Engineer: The target is an AhpD family alkylhydroperoxidase from Saccharothrix: MRMNLAKVAPEVYQPLLQLESYAQQHVDPALAHLIKVRASILNGCAYCVDIHTAESIKAGEHVQRLFALSVWRESKFFTDTERVVLEFTDAVTRLGEHGVPDEVWEKVAATFEEQQVAGLLAQIISINAFNRIGVTMDSATQSRLR

The starting design is a 69-residue minibinder: MTVEEKLEVILVMANKYADDPRKAALEVVKIMSEAGVSKKSIEYALSLLKYVQGGRYDIDEVFDEYESQ

A model of the two together, with the target as the first chain:
């Protein structure tokens, strides 16, 4: 690990943990796990993939669905609602020149109430923030197989 | 124990035991258990602790160690 941010400046985590706590209260746990694992794959955070796949499996998730997150568009393992969430996760995580496409937004807004959308966005932002810390600080050195 | 109080415990223990993640986890379990926090809520707190400082400990093993005392 490059630098122990929790030792140097623990207060950086305070607003991030408040955001994560908001997401936990407003997002169905199974959906939250899909968001966390998918975003962690996209951002190349090996430590985040390790801890979130382990947590998801402990909560009863099928390991094949976790493998399929890398190819969720071609996979048949996800419901229409889950696919809307995964597409939104991809769009918000991979912000490009055109932001979040209107068609992605329209599906989200048609599927979820505004309070639910706020929760999904909070979860995506939260995991992306932790992914950036994990990759920057090289937290993968703390992962192990069991 | 409020959400804010739980987050404060996590941050304080992560800082105090920055070089000993397993010890930080045991202290979080102790403080929250003595405050009457449910096991499910403490497990979530330990997952947040892993976000902050990492660690190579198994959450179930931390609970087993605490309960064996």
């Amino acid at each position: 690990m490059r630098m122990n941010l929790a030792k140097v400046a623990p207060e950086v985590y305070q607003p991030l943990l408040q955001l994560e706590s908001y997401a936990q209260q407003h997002v169905d746990p199974a959906l939250a796990h899909l968001i966390k694992v998918r975003a962690s794959i996209l951002n190349g955070c090996a430590y985040c993939v390790d801890i979130h796949t382990a947590e998801s499996i402990k909560a009863g998730e099928h390991v094949q669905r976790l493998f399929a997150l890398s190819v969720w568009r071609e996979s048949k393992f996800f419901t229409d609602t889950e696919r809307v969430v995964l597409e939104f996760t991809d769009a918000v995580t991979r912000l490009g020149e055109h932001g979040v496409p209107d068609e992605v937004w329209e599906k989200v807004a048609a599927t979820f109430e505004e309070q639910q959308v706020a929760g999904l966005l909070a979860q995506i932002i939260s995991i992306n923030a932790f992914n950036r810390i994990g990759v920057t600080m090289d937290s993968a050195t703390q992962s192990r197989l069991r | 124990m409020t959400v804010e109080e739980k987050l404060e415990v996590i941050l304080v223990m992560a800082n105090k035991y920055a070089d000993d993640p397993r010890k930080a986890a045991l202290e979080v379990v102790k403080i929250m258990s003595e405050a009457g926090v449910s096991k499910k809520s403490i497990e979530y707190a330990l997952s947040l602790l892993k976000y902050v400082q990492g660690g190579r400990y198994d959450i179930d093993e931390v609970f087993d160690e605490y309960e064996s005392q």

How does it sit?

Analyst: All structures and binding effects here are inferred by computation, not observed. On the binder's first helix, Leu7 and Leu11 cover the target around Leu17. On its third, Tyr44 meets target Glu20 and Gln24, while Tyr51 reaches target Ile51, His52 and Phe130. The following loop lies against target Gln142.

Engineer: With that as the baseline, what about Leu7→Val, Tyr44→Thr and Tyr51→Leu?

Analyst: The variant scores about level, so the baseline stays. Val7 still meets target Leu17, but Thr44 only grazes target Gln24. Leu51 keeps target Glu20 and Phe130 while losing tyrosine's hydrogen bonds to Lys36 and His52, suggesting those bonds are dispensable.

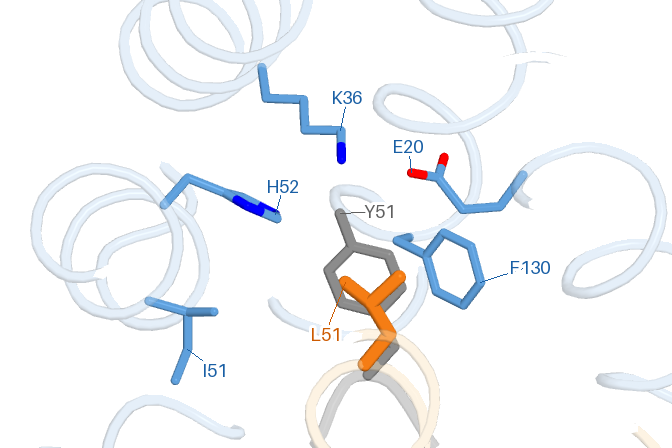
Tyr51→Leu near target Lys36, His52 and Phe130, with the old side chain gray, the new orange and target residues blue. In every panel, a dashed line is a polar contact in that particular model; a bond that most other predictions lack is treated as absent in the text.

Engineer: And Ile10→Val, Ala18→Leu and Tyr44→Arg?

Analyst: Predicted binding is essentially unchanged, and none is kept. Loop residue Leu18 adds target Ala6, but Arg44 loses the hydrogen bond to target Glu20's backbone. Position 10 remains peripheral. Gains and losses may cancel.

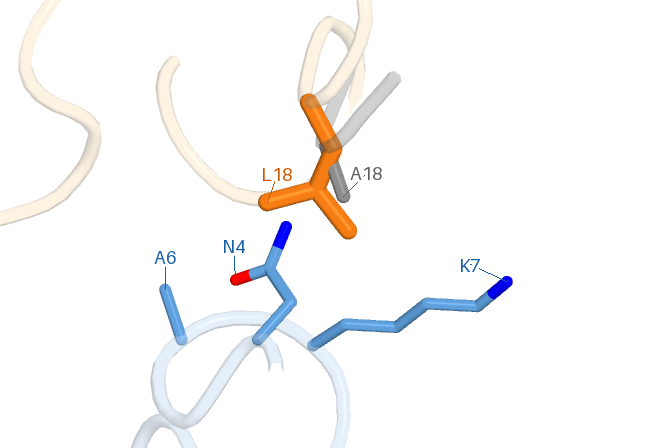
Ala18→Leu beside target Asn4, Ala6 and Lys7.

Engineer: What do Leu11→Met and Val52→Leu do?

Analyst: This variant scores below the baseline. Both original residues rest on target Tyr13 and Leu17, but the variant cannot be placed reliably, so there are no new contacts to explain the drop.

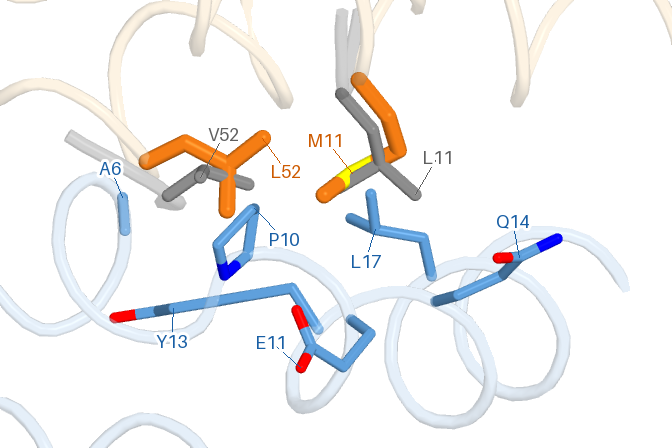
Leu11→Met and Val52→Leu near target Tyr13, Gln14 and Leu17.

Engineer: How about Leu7→Ile and Tyr44→Phe?

Analyst: It is expected to be a much stronger binder and becomes the baseline. Ile7 adds target Gln14 to Leu17 and Gln18. Phe44 trades a hydrogen bond for packing along target Glu20, Ser21 and Gln24. Both may fit this helical surface more closely, though their contributions cannot be separated.

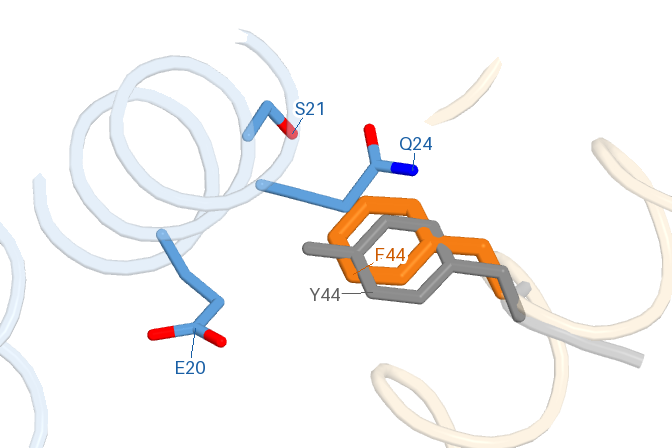
Tyr44→Phe beside target Glu20, Ser21 and Gln24.

Engineer: What follows from Leu48→Ile and Val52→Met?

Analyst: The variant is predicted to bind more weakly. Met52 reaches target Ala6, but Ile48 loses target Glu20, and binder Tyr51 loses target Glu20 and His52. Reshaping its neighbours on the third helix may unseat that tyrosine.

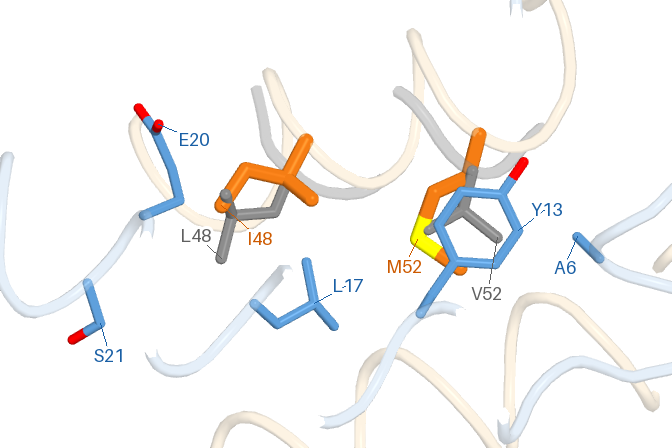
Val52→Met and Leu48→Ile near target Ala6, Tyr13, Leu17 and Glu20.

Engineer: And Lys50→Met with Gly55→Ala?

Analyst: That scores above the baseline, and both carry forward. Met50 keeps its backbone hydrogen bond to target Tyr47, and Ala55 forms another where glycine only brushed it. Binder Tyr51 gains target Tyr47 and Cys48. Alanine is less flexible than glycine and may steady the loop.

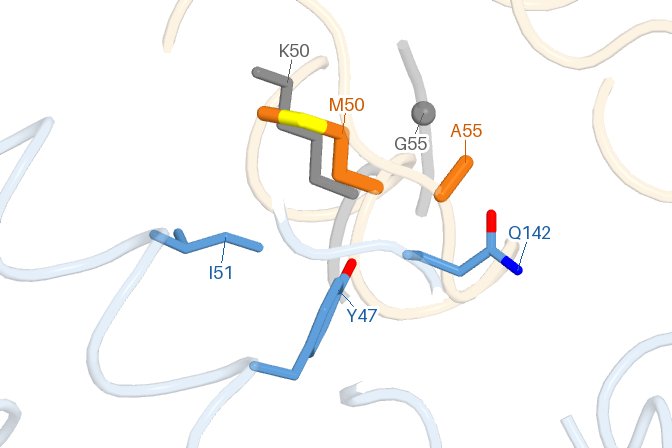
Gly55→Ala and Lys50→Met near target Tyr47, Ile51 and Gln142.

Engineer: What about Ser47→Thr, Leu48→Asn and Arg56→Met?

Analyst: The variant is predicted to bind more tightly and is the new baseline. Position 56 gives up a salt bridge to target Asp50 but escapes the like charge of target Arg146. Methionine lies against that arginine and target Tyr47, Ile51, Ser143 and Arg144, plausibly a better match. Thr47 touches only lightly and Asn48 retains target Leu17, but no swap is isolated.

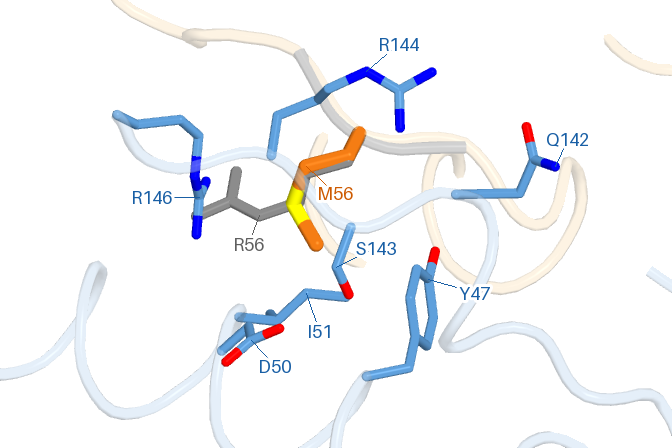
Arg56→Met among target Tyr47, Asp50, Ile51 and Arg146.

Engineer: How do Phe44→Thr, Ala55→Phe and Met56→Gln fare?

Analyst: They score far below the baseline. Thr44 keeps only target Gln24, and Gln56 only target Ile51. Phe55 adds target Gln142, apparently too little to offset the packing lost at both sites.

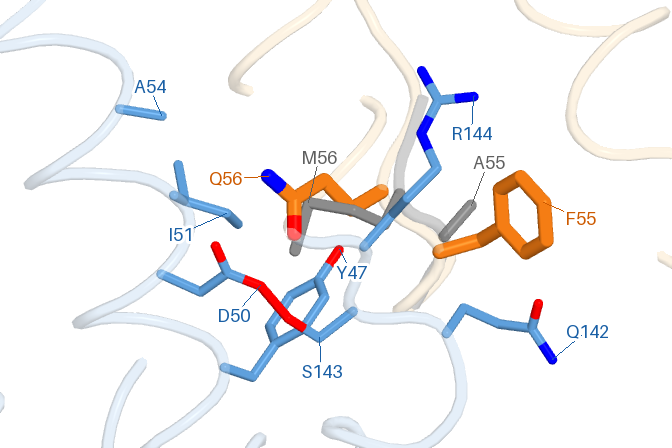
Met56→Gln and Ala55→Phe near target Tyr47, Ile51 and Gln142.

Engineer: And Glu4→Gly with Glu43→Gln?

Analyst: Expected binding is about the same, so neither is adopted. Position 4 skims target Gln18 either way. Gln43 loses a salt bridge to target Lys58, but binder Asp58 forms one instead, which may compensate.

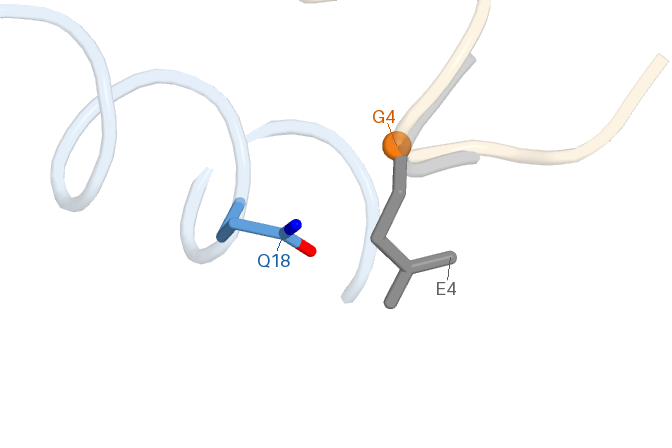
Glu4→Gly beside target Gln18.

Engineer: What happens with Ile10→Arg, Leu11→Thr and Ala55→Thr?

Analyst: This is expected to be a much weaker binder. Leu11 rested on target Gln14 and Leu17, which the smaller, polar threonine hardly reaches. Arg10 stays peripheral and Thr55 keeps the backbone bond, so lost hydrophobic cover at position 11 is a plausible cause.

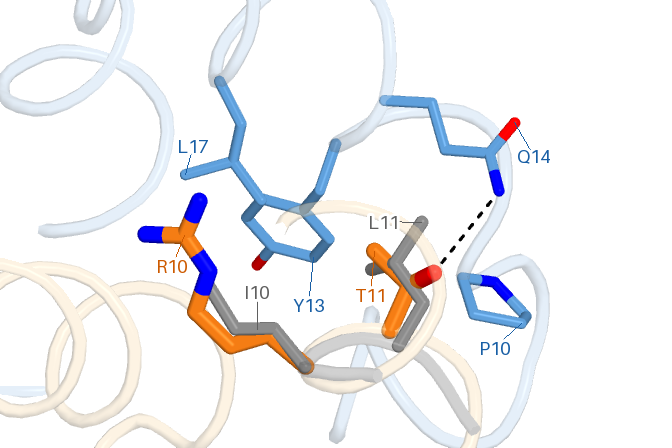
Leu11→Thr and Ile10→Arg near target Pro10, Tyr13, Gln14 and Leu17.

Engineer: What about Asn15→Lys, Ser41→Asp and Tyr51→Met?

Analyst: The variant scores above the baseline and replaces it. Met51 loses target Tyr47 and the hydrogen bond to His52, yet still nestles among target Cys48, Ile51, His52 and Phe130, which may suit a flexible nonpolar chain. Asp41 just grazes target Gln24. Lys15 gains target Pro10, and binder Leu11 gains target Pro10 and Tyr13, so the benefit could also lie along the first helix.

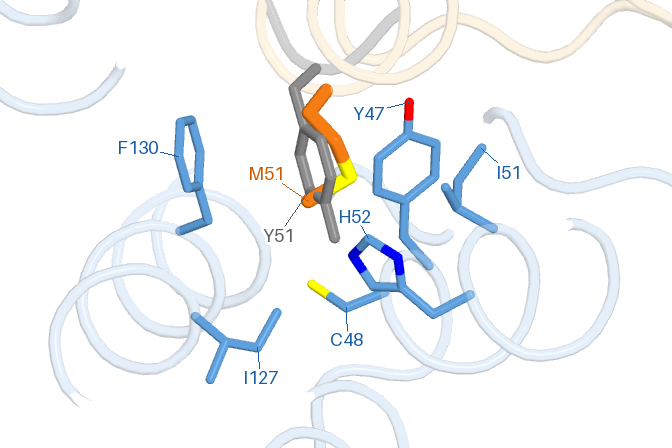
Tyr51→Met among target Cys48, Ile51, His52 and Phe130.

Engineer: And Ile7→Leu, Met51→Tyr and Met56→Arg?

Analyst: These reversions are predicted to bind much more weakly. Tyr51 regains its hydrogen bond to target His52, and Arg56 its salt bridge to target Asp50. However, Leu7 loses target Gln14, position 56 no longer packs against target Tyr47, Ser143 or Arg146, and the first helix releases target Pro10. Packing seems to outweigh the restored polar bonds.

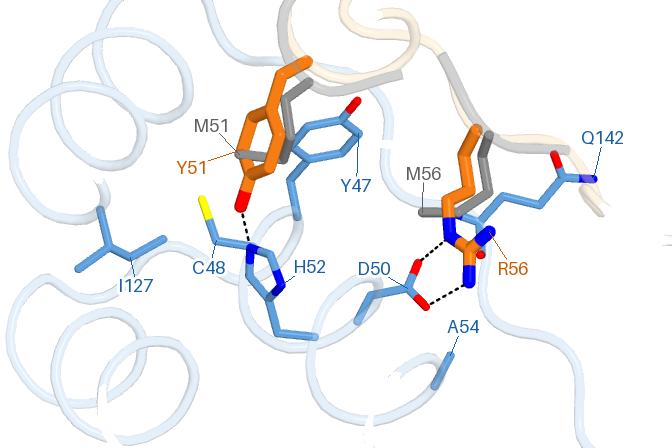
Met56→Arg and Met51→Tyr near target Tyr47, Asp50, His52 and Gln142.

Engineer: How about Ile10→Trp, Thr47→Met and Met56→Asp?

Analyst: That scores far below the baseline. Trp10 and Met47 firm up light contacts with target Leu17 and Glu55, respectively. Asp56 forms a salt bridge to target Arg146 but leaves Tyr47 and Ile51, suggesting that a complementary charge cannot replace methionine's nonpolar contact.

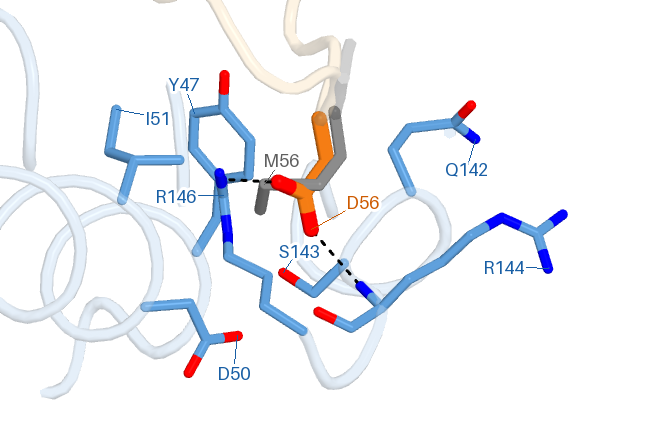
Met56→Asp near target Tyr47, Ile51, Arg144 and Arg146.

Engineer: What do Glu4→Ala, Ala14→Asn and Thr47→Ser give?

Analyst: A binder expected to be weaker. Ser47 gains a hydrogen bond to target Glu55, while positions 4 and 14 make little contact before or after. Binder Leu11 and Lys15 both lose target Pro10, so the first helix may sit less well.

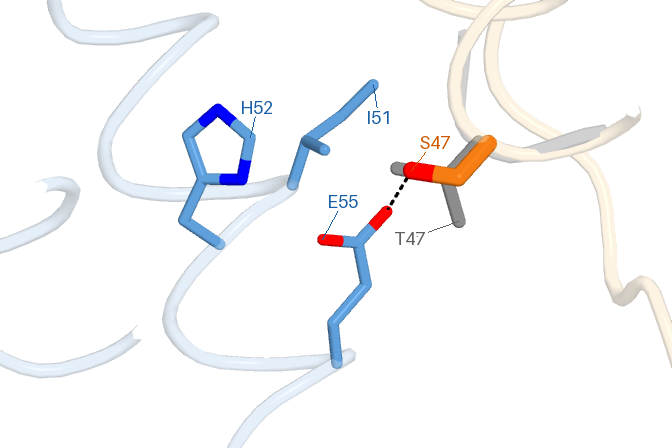
Thr47→Ser beside target Ile51, His52 and Glu55.

Engineer: And Ala14→Met, Lys15→Tyr and Gln53→Asn?

Analyst: The variant scores below the baseline. Met14 settles against target Ala6 and Pro10, but Tyr15 scarcely reaches that proline, and position 53 stays marginal. Binder Ile7 loses target Gln14 and binder Leu11 loses target Pro10, perhaps because the added bulk displaces the helix.

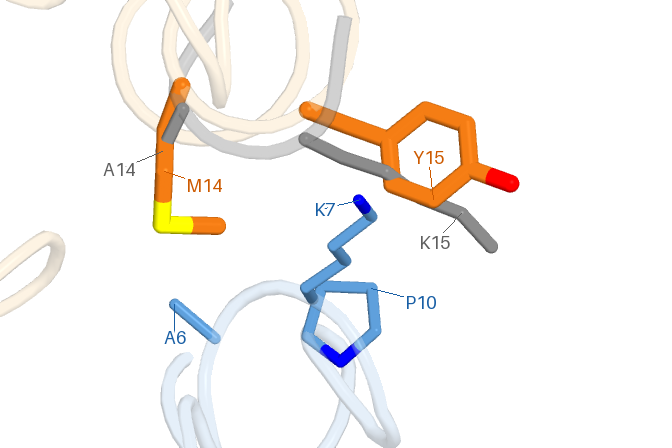
Lys15→Tyr and Ala14→Met near target Ala6, Lys7 and Pro10.

Engineer: What about Gly54→Glu, Ala55→Leu and Asp60→Ser?

Analyst: It is predicted to bind more weakly. In the loop, Glu54 adds hydrogen bonds to target Tyr13 and Ser139, and Leu55 adds target Gln142. But Ser60 loses the salt bridge to target Lys58, and binder Met51 loses target His52. Those losses, or giving up glycine's backbone freedom, may outweigh the gains.

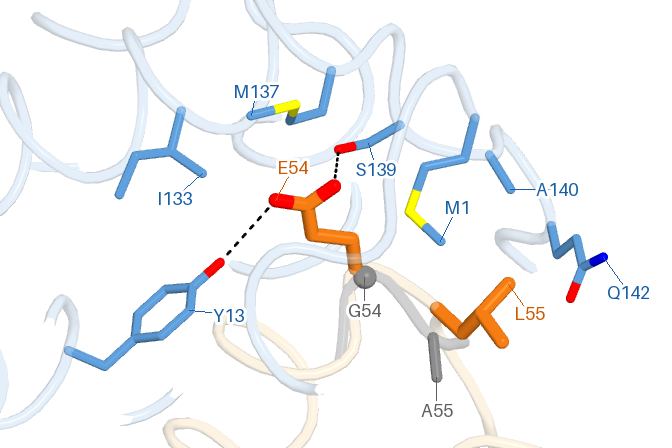
Gly54→Glu and Ala55→Leu near target Met1, Tyr13, Ser139 and Gln142.

Engineer: And Val3→Leu with Ala14→Met?

Analyst: This scores below the baseline. Leu3 firms up contact with target Ser21, and Met14 again meets target Ala6 and Pro10. Binder Ile7 and Leu11 lose contacts once more, supporting the idea that bulk at position 14 disturbs them.

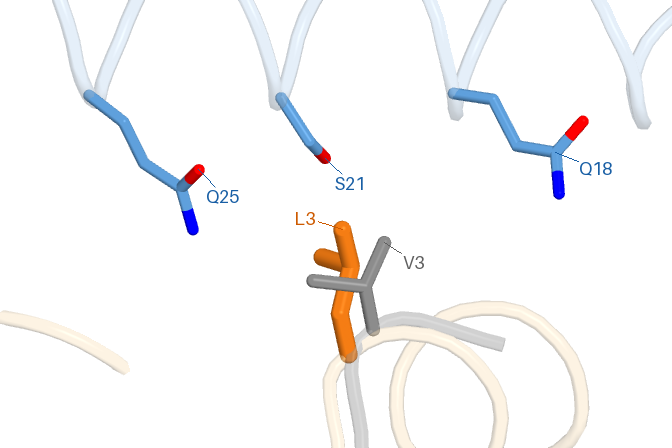
Val3→Leu beside target Gln18, Ser21 and Gln25.

Engineer: Which design comes out best?

Analyst: The one carrying Leu7→Ile, Asn15→Lys, Ser41→Asp, Tyr44→Phe, Ser47→Thr, Leu48→Asn, Lys50→Met, Tyr51→Met, Gly55→Ala and Arg56→Met. Its interface is modelled with confidence, and it is predicted to bind much more tightly than the start.

Its sequence is: MTVEEKIEVILVMAKKYADDPRKAALEVVKIMSEAGVSKKDIEFALTNLMMVQGAMYDIDEVFDEYESQ

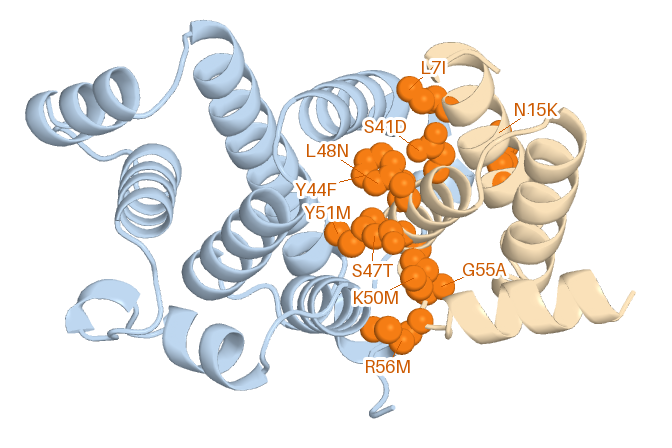
The final complex, with the target pale blue, the binder pale orange and side chains that differ from the start as orange spheres.

Engineer: So what does this target want from a binder?

Analyst: The predictions favor well-fitted nonpolar side chains, though the swaps came in groups, so each preference is an inference. On the first helix, Ile7 and Leu11 cover the target from Pro10 to Gln18, helped by Lys15 and a small alanine at 14. On the third, Phe44 lays its ring along target Glu20 and Gln24, flexible Met51 fits beside target His52 and Phe130, and compact Val52 meets target Tyr13 and Leu17. The backbones of Met50 and Ala55 hydrogen-bond to target Tyr47, Met56 spans target Tyr47, Ile51 and Arg146, and Asp60 pairs with target Lys58.

They disfavor variants with charged or polar residues at binder position 56, a small polar one at 11, threonine in place of Phe44, or larger side chains at 14, 52, 54 and 55. An added hydrogen bond or salt bridge is not expected to pay when established packing is lost along the way.